The target is a DUF4248 domain-containing protein from Bacteroides, possibly just one domain of it.

Target sequence: MENHCIEEPFVIRSYSKSELAHLYNPDMPIVPAMRKMRYWISRNPDLHKAMYQAAESPGDHRYTRRQVRLIVNTLGEP

Starting nanobody binder, numbered sequentially along the chain: EVQLVESGGGLVQPGGSLRLSCAASGGTIEFSLVGWFRQAPGKEREFVAAIFVLLGKTAYADSVKGRFTISADNSKNTAYLQMNSLKPEDTAVYYCAKLRLDGSYDWGQGTLVTVSS

Predicted starting complex, target first:
């Protein structure tokens, strides 16, 4: 069954860091894509500061829903 | 914080064109949402256009769709507003703004656009 005729709208929810990085840079290998996401976040100081509050840390495997909303509201949807 | 300086305003006849520039310093705009707002005498400041600079996604007020185009040049750290088919109703001070996450803005000082015969 081919499922290419339906693209899911982007949904604000939690994503693994690799998932979200792939959505923003689909033509790039996963590790460089994740590195680019961290670079983009670090180059926006307000975004970087807001990303890591409470139980959220740079070492987490996932972005929380809150973090994803911040990223999208700053950089736009993938 | 990013400092924003607008330029390119002036007097133009109806139907004419102007390009506004918003030069940023103290940080890059590439990873930010940048917008243009305007305020006519005696009126509230209103949204005109915005761009998510990195991905290039844009939004426009209905009153300017099809006439105005927002863009950015990351190499010059500058956003632009191309204004075509100008009308007297477009007369206003135009402000560039960088939207902060808390909903507040870093504002430029504004550039006056007058559309008059």
């Amino acid at each position: 069954m081919e499922n290419h005729c339906i693209e899911e709208p982007f949904v604000i929810r939690s994503y693994s860091k690799s998932e979200l990085a792939h959505l923003y840079n689909p033509d790039m290998p996963i590790v460089p894509a994740m590195r680019k996401m961290r670079y983009w976040i670090s180059r926006n100081p307000d975004l970087h500061k807001a990303m890591y509050q409470a139980a959220e840390s740079p070492g987490d495997h996932r972005y929380t829903r809150r973090q994803v909303r911040l990223i999208v509201n700053t950089l736009g949807e993938p | 914080e990013v400092q924003l300086v607008e330029s390119g305003g002036g007097l133009v006849q109806p139907g004419g064109s102007l390009r506004l520039s918003c030069a940023a310093s103290g940080g890059t705009i590439e990873f930010s949402l940048v917008g243009w707002f305007r305020q006519a005498p005696g009126k509230e400041r209103e949204f005109v256009a915005a761009i998510f600079v990195l991905l290039g996604k844009t939004a426009y007020a209905d009153s300017v769709k099809g006439r105005f185009t927002i863009s950015a040049d990351n190499s010059k750290n500058t956003a632009y507003l191309q204004m075509n088919s100008l009308k007297p109703e477009d007369t206003a001070v135009y402000y560039c703004a960088k939207l902060r996450l808390d909903g507040s803005y870093d504002w430029g000082q504004g550039t006056l656009v007058t559309v008059s015969s």

All structures and outcomes here come from computer predictions, not from measurements.

## Trial 1: position 101

What does phenylalanine in place of Leu101, in the binder's CDR3 loop, do?

Prediction: It weakens binding. Leucine lies against the target's Asp46, Leu47 and Leu70, and the variant cannot be placed reliably on the target. A rigid ring may fit poorly here.

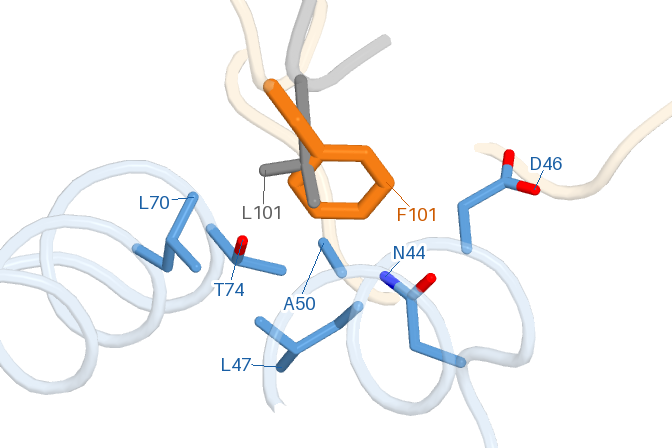
Phenylalanine in place of Leu101 near target Asp46, Leu47 and Leu70, with the old side chain gray, the new one orange and the target's residues blue. These views use one predicted model apiece and draw its polar contacts as dashes; the text counts only contacts that most of the models share.

## Trial 2: positions 28 and 31

How does the binder fare with serine in place of Thr28 and threonine in place of Phe31, both in CDR1?

Prediction: It is a poorer binder. Thr28 only grazes the target's Arg43, while Phe31 rests on Trp40 and Arg43 and makes a backbone hydrogen bond to Asn44. The variant's position is uncertain. Losing the ring could matter, but the substitutions cannot be judged separately.

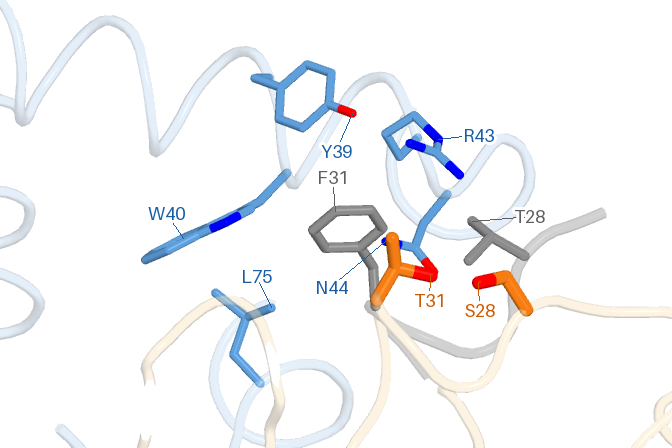
Serine in place of Thr28 and threonine in place of Phe31, with target Trp40, Arg43 and Asn44.

## Trial 3: position 54

What about phenylalanine in place of Leu54, in CDR2?

Prediction: Binding weakens. Leucine sits against the target's Trp40, and no dependable arrangement emerges with phenylalanine. Both side chains are hydrophobic, so size or shape may be the obstacle.

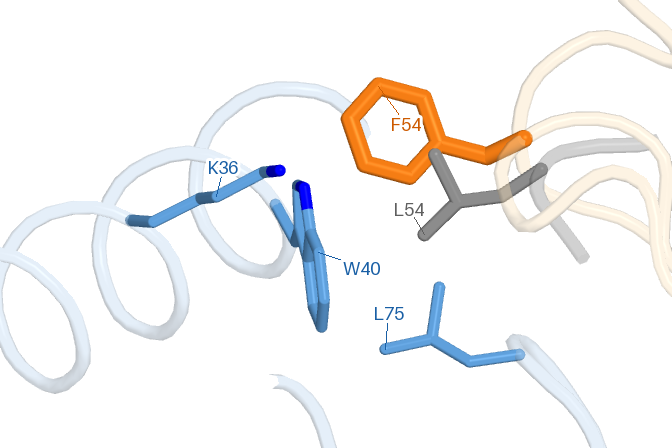
Phenylalanine in place of Leu54, beside target Trp40 and Leu75.

## Trial 4: positions 32 and 57

What follows from tyrosine in place of both Ser32 in CDR1 and Lys57 in CDR2?

Prediction: The pair greatly weakens binding. Ser32 brushes the target's Asn44 and Thr74, while Lys57 touches Glu77 and hydrogen-bonds to the backbone of Glu77 and Pro78. The variant has no trustworthy placement, and either substitution could be responsible.

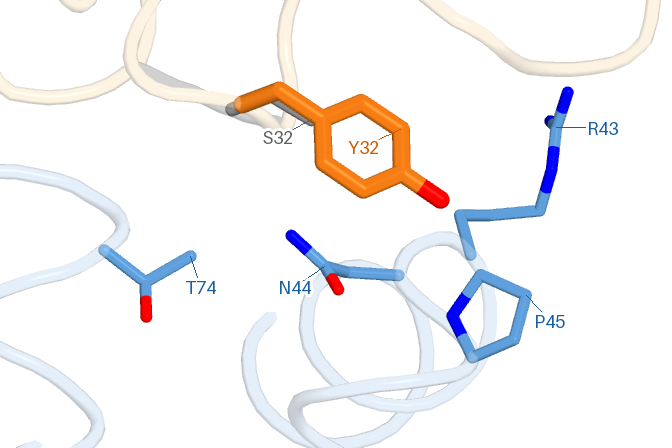
Tyrosine in place of Ser32, laid onto the earlier design's pose near target Asn44 and Thr74.

## Trial 5: positions 99 and 103

What happens with lysine in place of Leu99 and aspartate in place of Gly103, both in CDR3?

Prediction: Binding strengthens, and this design becomes the current lead. Neither position touches the target consistently before or after, so contacts do not explain the gain. The new charges might influence the loop's shape.

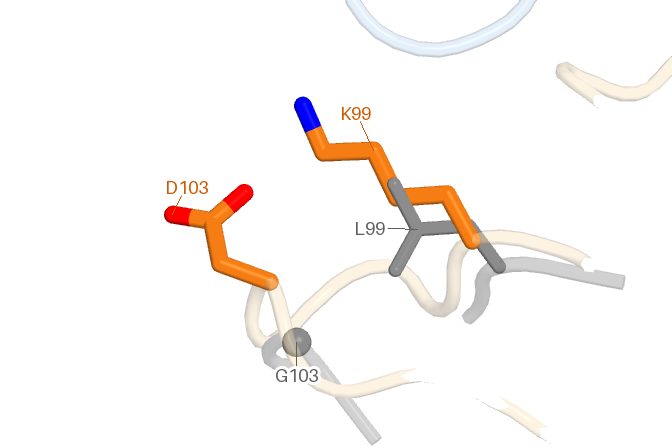
Lysine in place of Leu99 and aspartate in place of Gly103, with no target residue close enough to draw.

## Trial 6: position 54

How does isoleucine in place of the binder's Leu54 compare?

Prediction: It makes a poorer binder than the current lead. Both isomers lie against the target's Trp40 and Leu75, so the contacts leave the loss unexplained. Isoleucine branches nearer the backbone and may fit less comfortably.

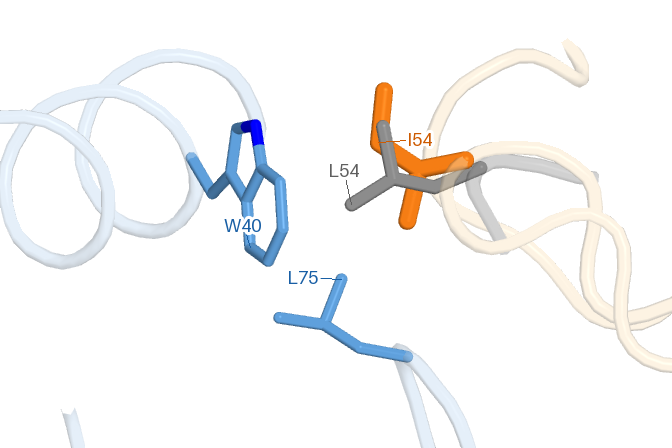
Isoleucine in place of Leu54, beside target Trp40 and Leu75.

## Trial 7: position 31

What does asparagine in place of the binder's Phe31 do?

Prediction: It weakens binding sharply. In the current lead, the ring nestles among the target's Trp40, Arg43, Asn44 and Leu75. With asparagine, the complex is uncertain. A small polar amide probably cannot replace that broad nonpolar surface.

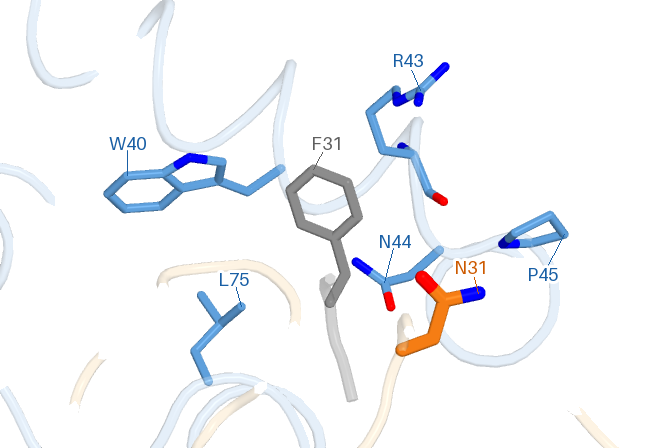
Asparagine in place of Phe31, with target Trp40, Arg43, Asn44 and Leu75.

## Trial 8: position 32

And leucine in place of the binder's Ser32?

Prediction: Binding is essentially unchanged, and serine stays. Each side chain only skims the target's Asn44 and Thr74, so the added hydrophobic bulk apparently finds little to grip.

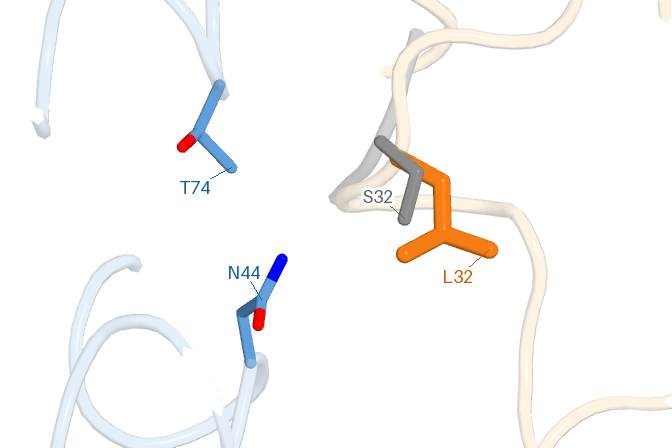
Leucine in place of Ser32, near target Asn44 and Thr74.

## Trial 9: position 101

What comes of aspartate in place of the binder's Leu101?

Prediction: The result is a better binder and becomes the current lead. Leucine touches the target's Asp46, whereas aspartate has no lasting contact. Elsewhere, the binder's Ser32 gains a hydrogen bond to Asn44, Leu33 a backbone-to-backbone hydrogen bond with Thr74, and Lys98 a salt bridge with Asp46. Giving up one contact may let the loops settle better.

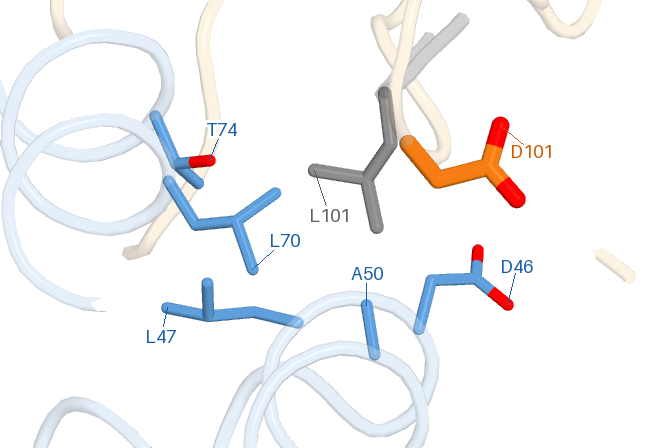
Aspartate in place of Leu101, near target Asp46, Leu47 and Leu70.

## Trial 10: position 31

How does tryptophan in place of the binder's Phe31 fare?

Prediction: It is a much poorer binder. Phenylalanine now contacts the target's Tyr39, Trp40 and Arg43, but the tryptophan variant finds no convincing position. Its fused rings may be too wide for the site.

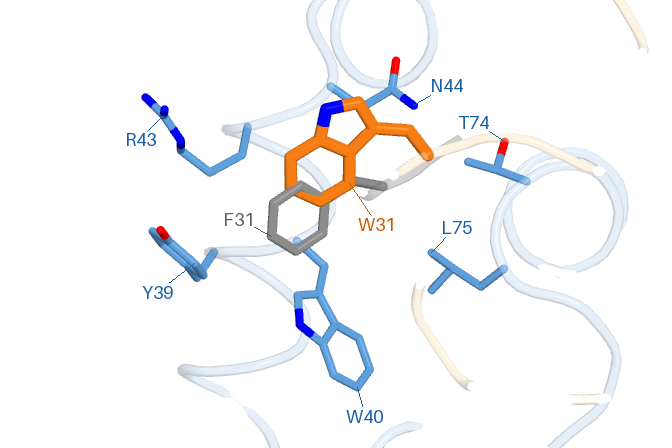
Tryptophan in place of Phe31, with target Tyr39, Trp40 and Arg43.

## Trial 11: position 33

What does arginine in place of Leu33, in CDR1, do?

Prediction: It strengthens binding and is carried into the current lead. Arginine keeps the backbone pairing with the target's Thr74, lies against that residue and adds a hydrogen bond to the Asn73 backbone. Its long stem and hydrogen-donating tip seem to suit this helix end, although the binder's Leu55 loses touch with Gly76.

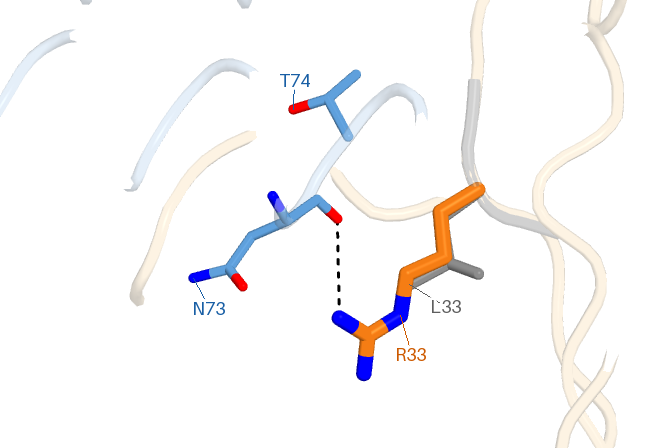
Arginine in place of Leu33, beside target Asn73 and Thr74.

## Trial 12: position 54

What happens with glycine in place of the binder's Leu54?

Prediction: Binding weakens greatly. Glycine has no side chain to lay against the target's Trp40 as leucine does, and the variant cannot be positioned with confidence. Added loop flexibility may also hurt.

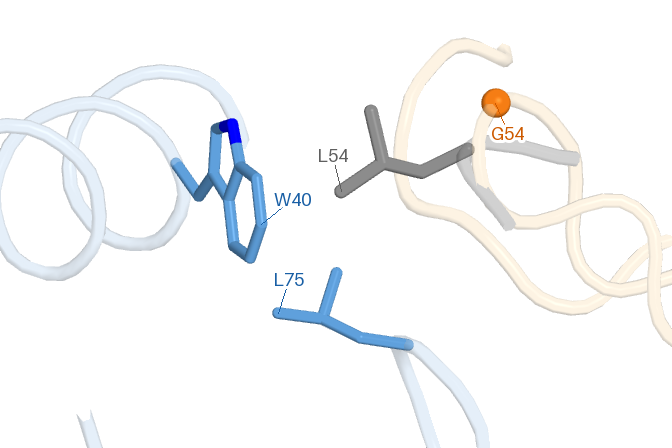
Glycine in place of Leu54, laid onto the earlier design's pose near target Trp40 and Leu75.

## Trial 13: position 101

What about leucine in place of Asp101, restoring the binder's original residue?

Prediction: This is a far poorer binder. Leucine regains contact with the target's Asp46, and the binder's Leu55 reaches Trp40. However, Phe31 leaves target Tyr39, and the hydrogen bonds from Ser32 to Asn44 and Arg33 to Asn73 disappear. Leucine here seems to compromise the fit of CDR1.

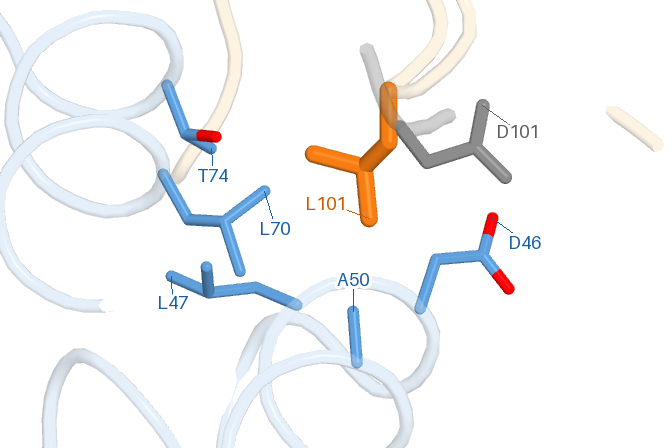
Leucine in place of Asp101, near target Asp46, Leu47 and Leu70.

## Trial 14: position 33

What follows from proline in place of the binder's Arg33?

Prediction: It weakens binding substantially. Proline still touches the target's Thr74, but the hydrogen bonds with Asn73 and Thr74 vanish, plausibly because it has neither a polar tip nor a backbone NH. At target Asp46, the binder's Asp101 moves in and the like-charged Asp106 moves away, while Lys98 and Arg100 lose their salt bridges.

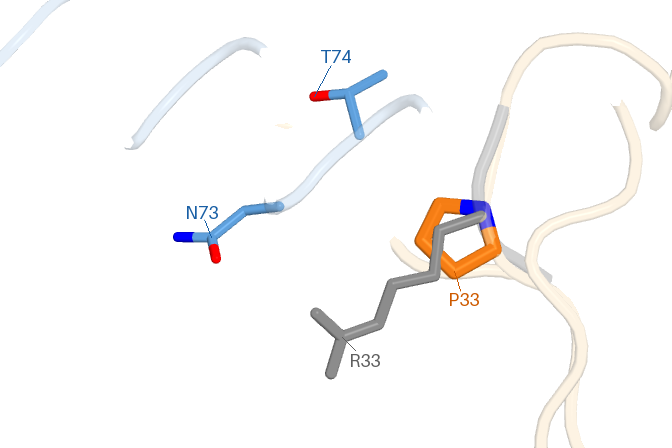
Proline in place of Arg33, beside target Asn73 and Thr74.

## Trial 15: position 31

How does arginine in place of the binder's Phe31 compare?

Prediction: It gives a much poorer binder. The ring's seat on the target's Tyr39, Trp40 and Arg43 gives way to an unreliable arrangement. A flexible, positive side chain may fill the site badly and repel Arg43.

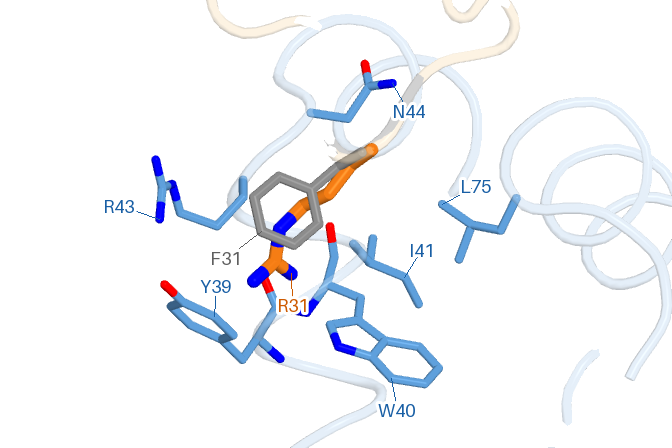
Arginine in place of Phe31, laid onto the earlier design's pose near target Tyr39, Trp40 and Arg43.

## Trial 16: position 31

And tyrosine in place of the binder's Phe31?

Prediction: Binding stays about level, and phenylalanine is retained. Tyrosine loses contact with the target's Tyr39 but keeps Trp40, Arg43 and the backbone hydrogen bond to Asn44. A single aromatic ring appears to be what suits this site.

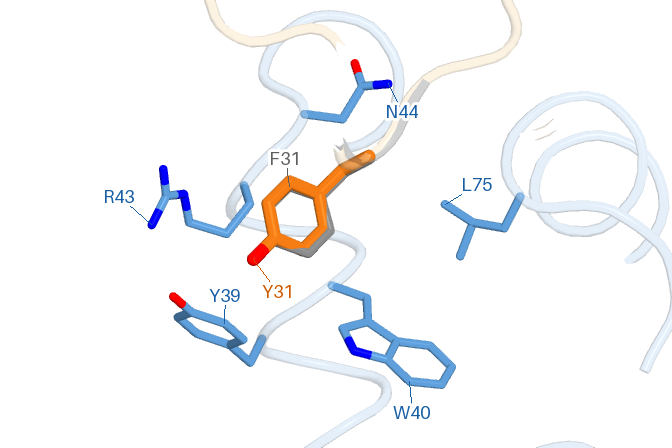
Tyrosine in place of Phe31, with target Tyr39, Trp40, Arg43 and Asn44.

## Trial 17: position 33

What does glutamine in place of the binder's Arg33 do?

Prediction: It weakens binding markedly. Glutamine preserves the hydrogen bonds with the target's Asn73 and Thr74 but no longer lies against Thr74. The binder's Lys98 loses its salt bridge to Asp46, while Asp101 touches Ala50 and approaches the like-charged Asp46. Those hydrogen bonds alone seem insufficient.

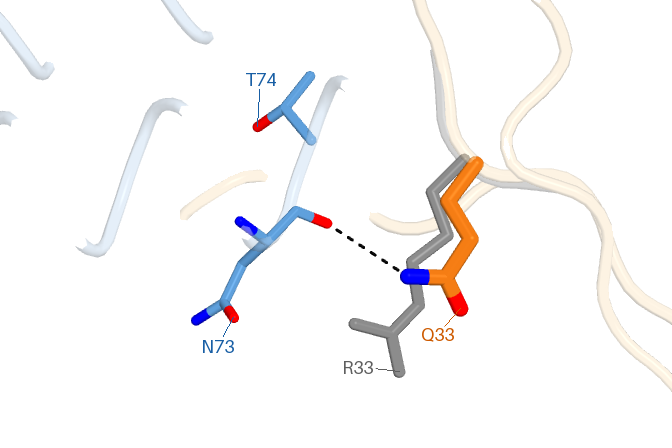
Glutamine in place of Arg33, beside target Asn73 and Thr74.

## Trial 18: position 33

How does serine in place of the binder's Arg33 fare?

Prediction: It is a poorer binder. Serine keeps only the backbone pairing with the target's Thr74, probably being too short for arginine's other contacts. The binder's Ser32 loses its hydrogen bond to Asn44, while Lys99 gains contact with Asn73. Why serine costs less than glutamine is unclear.

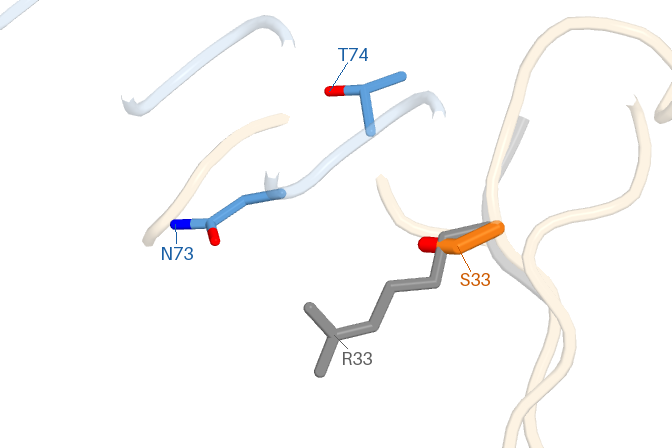
Serine in place of Arg33, beside target Asn73 and Thr74.

## What the predictions favor

The best design is the lead from trial 11, carrying Arg33, Lys99, Asp101 and Asp103. It is a far better predicted binder than the starting nanobody, and its interface is modelled with confidence.

Final sequence: EVQLVESGGGLVQPGGSLRLSCAASGGTIEFSRVGWFRQAPGKEREFVAAIFVLLGKTAYADSVKGRFTISADNSKNTAYLQMNSLKPEDTAVYYCAKKRDDDSYDWGQGTLVTVSS

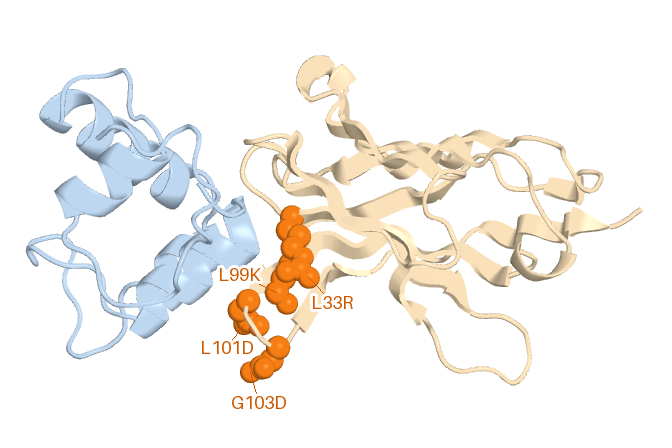
The whole final complex, with the target pale blue, the binder pale orange and side chains that differ from the start as orange spheres.

The predictions favor phenylalanine or tyrosine at binder position 31, against the target's Trp40 and Arg43, and leucine at 54, also against Trp40. At 33 they favor arginine, which combines packing on Thr74 with hydrogen bonds to the Asn73 and Thr74 backbone. Position 101 does best with aspartate, apparently by helping other contacts form, including Ser32's hydrogen bond to target Asn44.

Other contacts were never tested individually. The binder's Phe52 covers target Asn73 through Gly76, Leu55 meets Tyr24, and Lys57 bonds to the backbone of Glu77 and Pro78. Lys98 and Arg100 offer positive charges to target Asp46, despite the binder's negative Asp106 nearby.

The predictions argue against small polar, charged or oversized residues at 31, replacing Leu54 even with its isomer, proline or shorter polar side chains at 33, and bulky hydrophobic residues at 101.